# Substitutions in a nanobody directed at a stress-response A/B barrel protein

The target was a stress-response A/B barrel domain-containing protein from leotiomyceta.

Target sequence: MPVYHVVLFKLKPDVTAQQVDNWREMVLAMHGQVPGLLKISFGEPLPITASRAQGFNIGIVAILDKADTIPIYATHSAHQPVMKMRQELCTDSLAYDMEFES

Starting nanobody, numbered sequentially along the chain: QVQLQESGGGLVQAGGSLRLSCAASRSLSSGYVMNWYRQPPGMQRELVATITDGGSTYYADSVKGRFTISRDRARNTVYLQMNSLKPEDTGVYYCNAASYNFITDEPSYYWGQGTQVTVSS

Predicted complex (target, then binder):
Amino acid sequence: MPVYHVVLFKLKPDVTAQQVDNWREMVLAMHGQVPGLLKISFGEPLPITASRAQGFNIGIVAILDKADTIPIYATHSAHQPVMKMRQELCTDSLAYDMEFES
Amino acid sequence: QVQLQESGGGLVQAGGSLRLSCAASRSLSSGYVMNWYRQPPGMQRELVATITDGGSTYYADSVKGRFTISRDRARNTVYLQMNSLKPEDTGVYYCNAASYNFITDEPSYYWGQGTQVTVSS
Repeated sequence: MPVYHVVLFKLKPDVTAQQVDNWREMVLAMHGQVPGLLKISFGEPLPITASRAQGFNIGIVAILDKADTIPIYATHSAHQPVMKMRQELCTDSLAYDMEFES
Repeated sequence: QVQLQESGGGLVQAGGSLRLSCAASRSLSSGYVMNWYRQPPGMQRELVATITDGGSTYYADSVKGRFTISRDRARNTVYLQMNSLKPEDTGVYYCNAASYNFITDEPSYYWGQGTQVTVSS
């Protein structure tokens, strides 16, 4: 059963658009390197619902082939620089992993 | 603290087989992913095979159908059965235990010292 790996982030106030773009490129580059990572997306809240985002202004949604892939994804060498960039750029994160039928 | 010890490397002719072992100094039952990496001469270390705590396995495309990762939990040992070996499989093979603390967002890694595999034509 595949998994949505959903993580939302709050950026620090002084983060530039170029820092976000660099981070986005690192996140998207994990696709093709991490076994069982089927798709990954990086984006901002749509304006129509942004008032409901509770201050989270970056989202990452990954599709993993199964729950057992979560520890593979989290410990993969391609993930570590992504997490380091997150620590530099963000004040908070919220993670929500859920199985889904495909 | 966990120590990993690889064994089973050596010189083998192309088409031959080897079985690598990785013994852990204590049980790693919960939360660890066990990996085999290899470093070919003059190249960067690359992931070869993975086994999760749940028993799921993954392989690099270059070794699929030829290599099998397995685990003996009672002996705290992970194996890599390598069949139909090619000269391109030559390198130092490393065992790796990886976990991730989802509360602190921190990885933990333990590495073995490596075992040399040399495949001659």

All structures and changes in binding described here were predicted by computation, and none was measured.

## Design 1: T52→S and Y100→F

Together, T52→S in CDR2 and Y100→F in CDR3 improved the modelled interface, and this design became the incumbent. Serine kept the hydrogen bond to the target's D68 and the packing on I72, though it no longer packed against D68. Phenylalanine stayed on the target's A74 but exchanged H79 for T75 and M83, a largely nonpolar patch that may suit a ring without a hydroxyl. The binder's Y58 also gained contact with the target's G36.

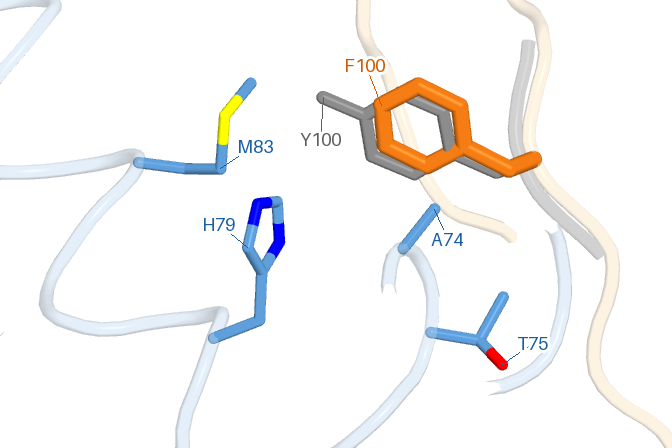
Y100→F beside target residues A74, T75, H79 and M83, with the old side chain in gray, the new in orange and the target's residues in blue. Throughout, dashed lines are the polar contacts of just the one model drawn; the text follows the consensus of the predictions, so the two can differ.

## Design 2: T50→R and S52→Q

With T50→R and S52→Q in CDR2, the modelled interface deteriorated sharply, and no reliable pose emerged. In the incumbent, both small side chains lay against the target's I72, and serine hydrogen-bonded to D68. Longer, polar replacements may not have fitted so close to that helix.

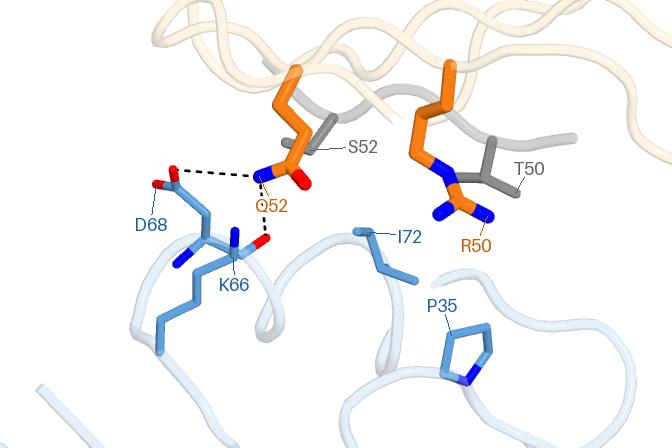
S52→Q and T50→R with target residues P35, K66, D68 and I72.

## Design 3: S99→Y and P107→V

The CDR3 pair S99→Y and P107→V left the modelled interface essentially unchanged, and neither was retained. Position 99 only grazed the target's T75, whether as serine or tyrosine. Valine preserved proline's packing on the target's Q80 and added T75, without evident benefit.

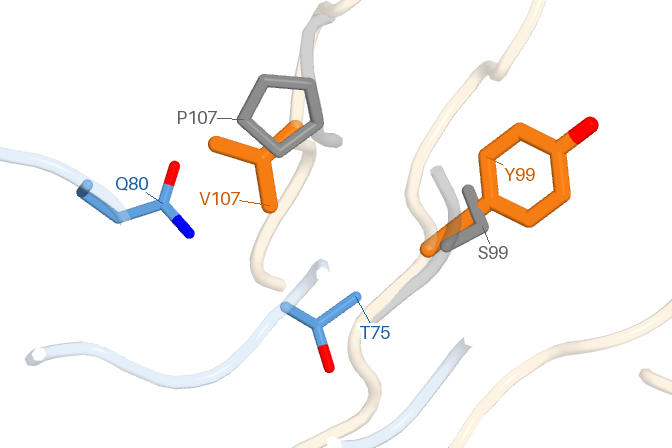
P107→V and S99→Y with target residues T75 and Q80.

## Design 4: Y58→F and F100→E

Combining Y58→F in CDR2 with F100→E in CDR3 was expected to hurt binding severely, and the complex could not be placed with confidence. The tyrosine had packed on the target's P35, G36 and I72 and hydrogen-bonded to D65 and T69, bonds that a phenylalanine side chain cannot form. Glutamate, meanwhile, brought a charge to the position that had faced the target's A74, T75 and M83. Either change could have been responsible.

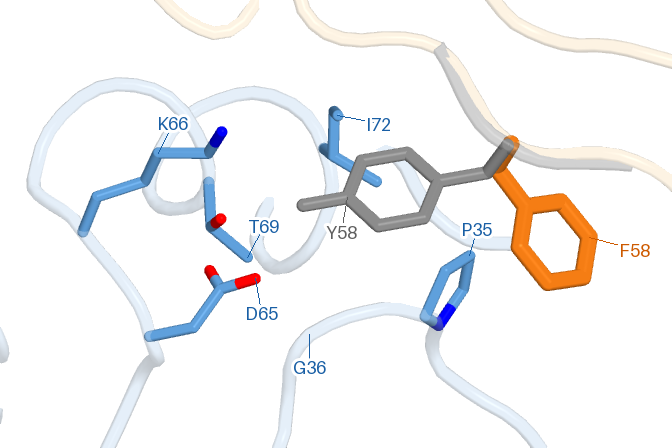
Y58→F, laid onto the incumbent's pose, with target residues P35, G36, D65, K66, T69 and I72.

## Design 5: Y32→E, S56→T and P107→V

Y32→E in CDR1, S56→T in CDR2 and P107→V in CDR3 made no appreciable difference to the modelled interface, so the incumbent stood. Position 32 had no consistent target contact in either form. Threonine kept serine's hydrogen bonding to the target's D68 and lost that to K66, while packing on K66, D68 and I72. Valine again reached T75. These gains may have been offset as the binder's F100 left the target's M83 and its F102 left I70 and A74.

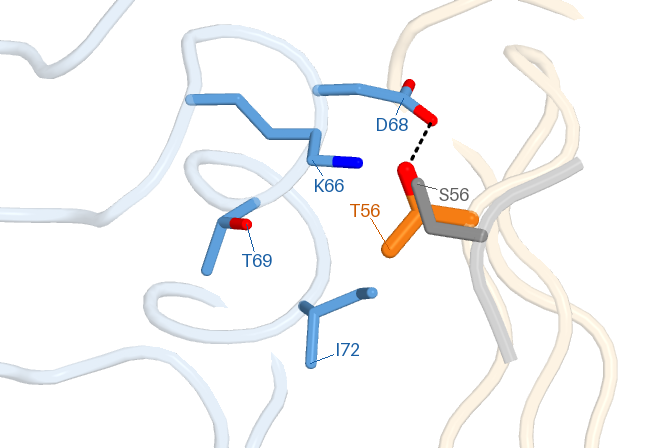
S56→T with target residues K66, D68, T69 and I72.

## Design 6: Y58→L and Y109→T

The modelled interface deteriorated greatly under Y58→L in CDR2 and Y109→T in CDR3. Leucine touched only the target's P35, giving up the packing on G36 and I72 and the hydrogen bonds to D65 and T69. Y109 had packed on the target's T75 and Q80 and hydrogen-bonded to the T75 backbone and to Q80, whereas threonine held no lasting contact. The binder's T50 also left I72, and a new backbone hydrogen bond between its D105 and the target's Q87 did not compensate. The shorter side chains probably lacked tyrosine's reach.

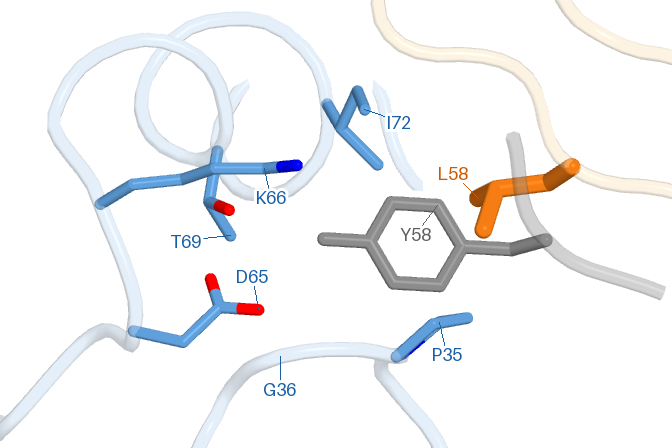
Y58→L with target residues P35, G36, D65, K66, T69 and I72.

## Design 7: Y58→E and F100→R

Y58→E with F100→R was expected to hurt binding badly, and it yielded no trustworthy pose. Glutamate would replace the ring that lay on the target's P35 and I72 with a negative charge near D65, inviting repulsion. Arginine would put a positive charge by the target's A74 and M83. As in design 4, both aromatic positions changed at once, so their contributions could not be separated.

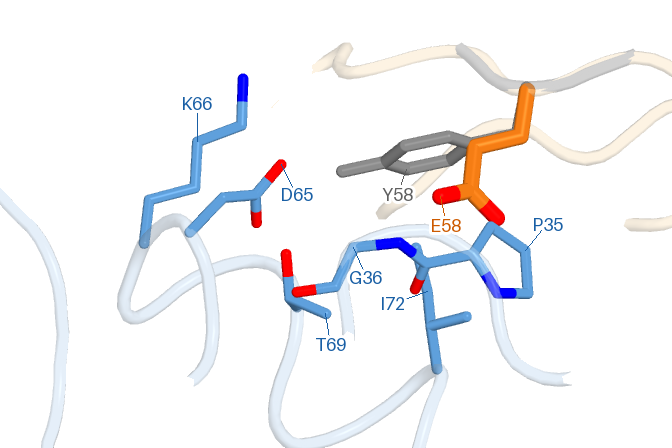
Y58→E, superposed on the incumbent's pose, with target residues P35, G36, D65, K66, T69 and I72.

## Design 8: D53→F and S99→D

After D53→F in CDR2 and S99→D in CDR3, the modelled interface deteriorated. Before and after, position 53 merely brushed the target's D68 and position 99 its T75. The binder's S52 even gained a hydrogen bond to the D68 backbone, so the contacts did not account for the decline.

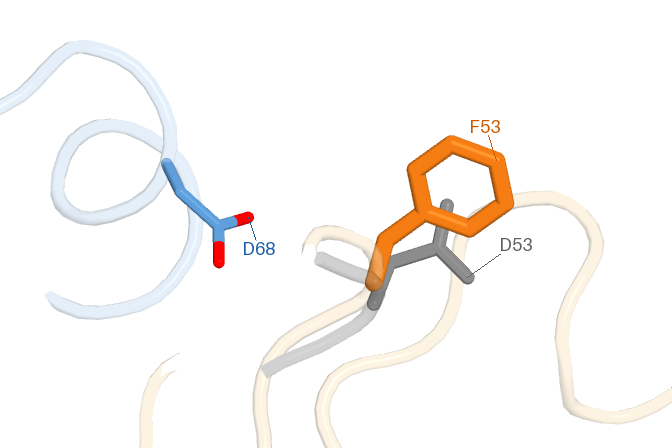
D53→F with target residue D68.

## Design 9: D53→N, S56→G and Y109→R

D53→N and S56→G in CDR2, with Y109→R in CDR3, caused a large deterioration in the modelled interface. Asparagine remained as peripheral to the target's D68 as aspartate had been. Glycine, which has no hydroxyl, lost serine's hydrogen bonds to K66 and D68. Arginine still bonded to the target's T75 backbone but lost the packing on T75 and all contact with Q80, which suggested that this hydrogen bond alone could not stand in for tyrosine.

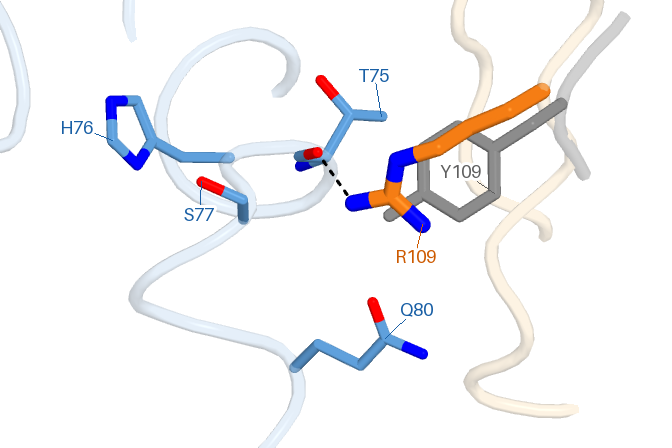
Y109→R with target residues T75, H76, S77 and Q80.

## Design 10: S52→L, S99→A and F100→W

The combination of S52→L, S99→A and F100→W was expected to hurt binding considerably. Leucine packed on the target's D68 and P71 but gave up serine's hydrogen bond to D68 and its contact with I72. Alanine remained marginal to T75, and tryptophan kept A74 and M83 while trading T75 for H79.

Elsewhere, the binder's V33 left I72, and its G54 and S56 lost backbone hydrogen bonds to D68. The framework residues Y37 and L47 newly met the target's S77 and P35, respectively. This redistribution suggested that the added bulk had shifted the nanobody on the target.

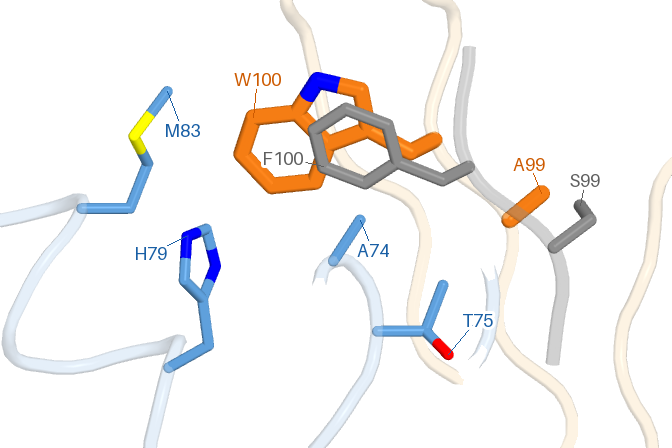
F100→W and S99→A with target residues A74, T75, H79 and M83.

## Design 11: T50→D and G55→L

The modelled interface deteriorated when T50→D and G55→L were introduced in CDR2. Threonine had packed on the target's I72, but aspartate only skimmed I72 and P35, nonpolar neighbours that offer a carboxylate little. Position 55 stayed at the fringe of the target's D68, although replacing glycine may also have strained the loop.

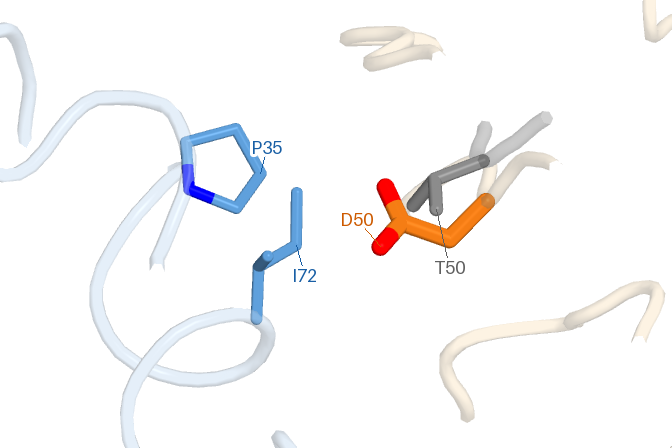
T50→D with target residues P35 and I72.

## Design 12: S52→T and F102→M

Reverting CDR2 with S52→T, alongside F102→M in CDR3, was expected to hurt binding. Threonine retained the hydrogen bond to the target's D68 and the contact with I72, and it restored packing on D68. The visible loss was at position 102, where phenylalanine had rested on the target's I70 and A74 and the more flexible methionine found no stable contact. That was the likelier cause, though it was not tested alone.

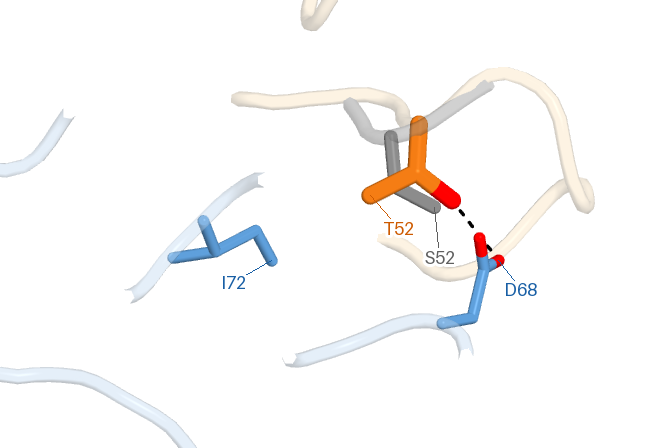
S52→T with target residues D68 and I72.

## Design 13: A98→F, P107→G and Y109→I

With the CDR3 substitutions A98→F, P107→G and Y109→I, the modelled interface deteriorated drastically, and the binding pose became uncertain. The original residues had together covered the target's T75 and Q80. Phenylalanine may have been too large for alanine's place against T75, glycine offered no side chain to Q80, and isoleucine could not reproduce tyrosine's hydrogen bonds.

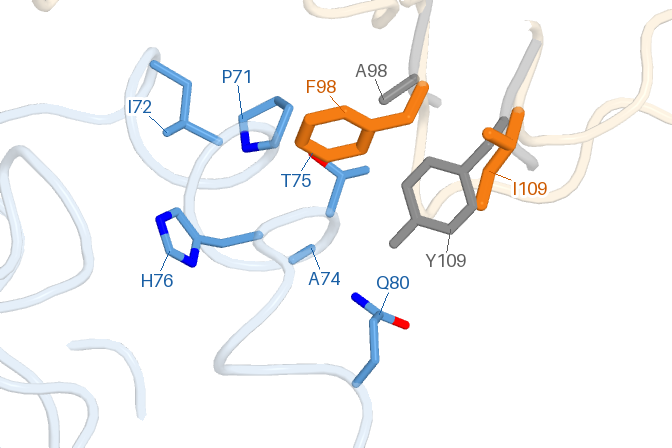
Y109→I and A98→F, laid onto the incumbent's pose, with target residues P71, I72, A74, T75, H76 and Q80.

## Design 14: F100→W and P107→K

F100→W and P107→K in CDR3 were together expected to hurt binding. Tryptophan kept the target's A74 but moved from T75 and M83 to I70 and P71, while lysine left Q80 for A74. The binder's F102 lost its hold on I70 and A74, possibly because the larger indole ring competed for the same surface.

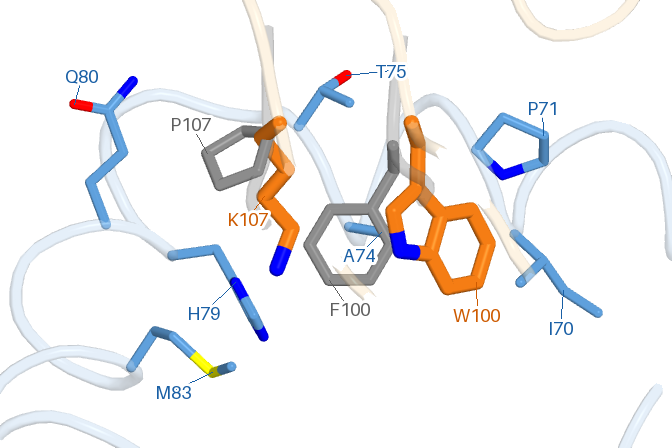
F100→W and P107→K with target residues I70, P71, A74, T75, H79, Q80 and M83.

## Design 15: S56→T, F102→Y and P107→V

S56→T, F102→Y and P107→V improved the modelled interface, and all were carried into a new incumbent. Threonine lost the hydrogen bond to the target's K66 but kept those to D68 and packed on D68 and I72. Tyrosine preserved the contacts with I70 and A74, and valine covered both T75 and Q80, although the binder's F100 left M83.

Design 5 had shared the threonine and valine without benefit, but it carried Y32→E and its F102 had disengaged. Keeping a ring on the target's I70 and A74 may therefore have allowed the extra packing to count.

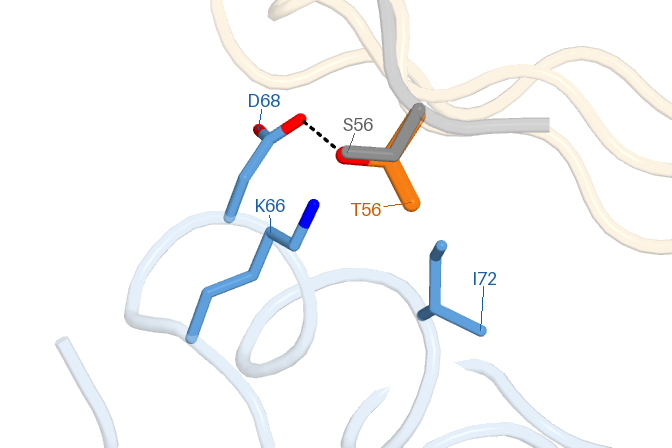
S56→T with target residues K66, D68 and I72.

## Design 16: S52→W and F100→L

Against the new incumbent, S52→W and F100→L made the modelled interface deteriorate markedly. Tryptophan packed on the target's D68, P71 and I72 but lost serine's hydrogen bond to D68, while leucine maintained phenylalanine's contact with A74. The binder's G54 and T56 lost their backbone bonds to D68, and its Y102 left I70. As in design 10, bulk at position 52 appeared to disturb the fit of CDR2.

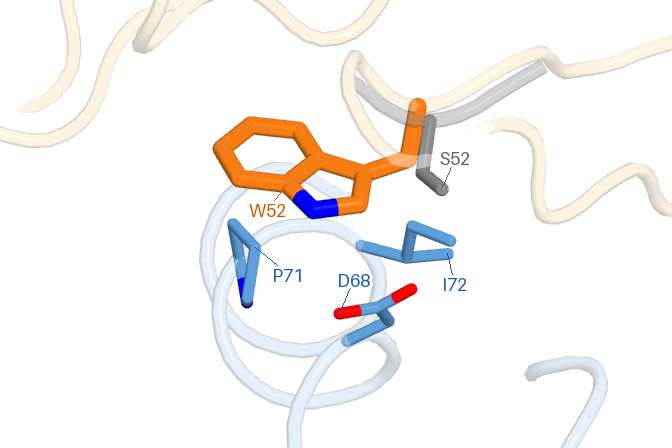
S52→W with target residues D68, P71 and I72.

## Design 17: T57→A and S99→Y

T57→A in CDR2 and S99→Y in CDR3 were expected to help binding, and both were kept. Position 57 made no persistent target contact in either form, and position 99 still only grazed the target's T75. The binder's F100 regained M83, while its G54 and T56 lost backbone hydrogen bonds to D68. The contacts did not clearly explain the gain, which may have been indirect, and S99→Y had brought none when paired with P107→V in design 3.

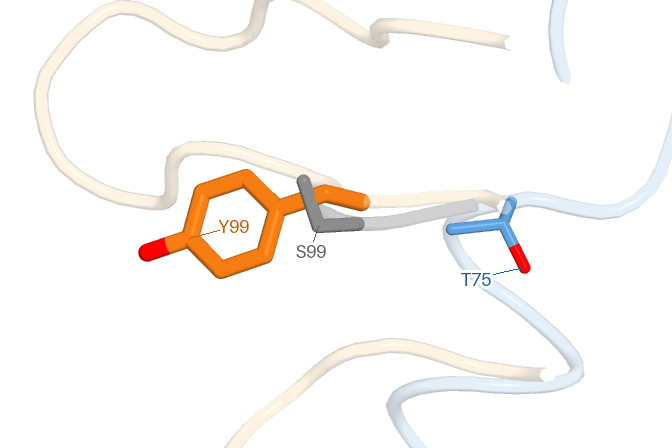
S99→Y with target residue T75.

## The resulting nanobody

Design 17 was the best overall, carrying T52→S, S56→T, T57→A, S99→Y, Y100→F, F102→Y and P107→V. Its interface was predicted with confidence and was greatly improved over that of the starting nanobody.

Final sequence: QVQLQESGGGLVQAGGSLRLSCAASRSLSSGYVMNWYRQPPGMQRELVATISDGGTAYYADSVKGRFTISRDRARNTVYLQMNSLKPEDTGVYYCNAAYFNYITDEVSYYWGQGTQVTVSS

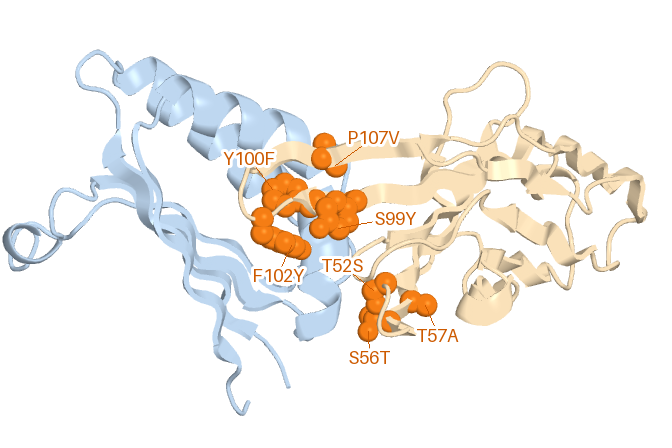
The whole final complex, with the target in pale blue, the binder in pale orange and the side chains that differ from the start as orange spheres.

## What the predictions favored

The target's helical surface from D68 to R86, with the neighbouring loop residues P35, G36, D65 and K66, called for close packing supported by hydrogen bonds. Around D68 and I72, the predictions favored small side chains on the binder: V33 and T50 for packing, and the hydroxyl-bearing S52 and T56 for bonding to D68. Tyrosine was preferred at binder positions 58 and 109, where it combined ring packing with hydrogen bonds, to the target's D65 and T69 in the first case and to the T75 backbone and Q80 in the second.

Across the target's I70, A74 and M83, the favored arrangement was phenylalanine at binder position 100 and an aromatic ring at 102. The compact A98 and V107 covered T75, with valine also reaching Q80. The binder's D105, never varied, packed on M83 and formed a salt bridge with R86.

The predictions argued against charge at binder positions 50 and 100, bulk at 52, tryptophan at 100, glycine at 56 or 107, and replacement of Y58 or Y109. Because every design combined substitutions, these preferences remain inferences from groups of changes.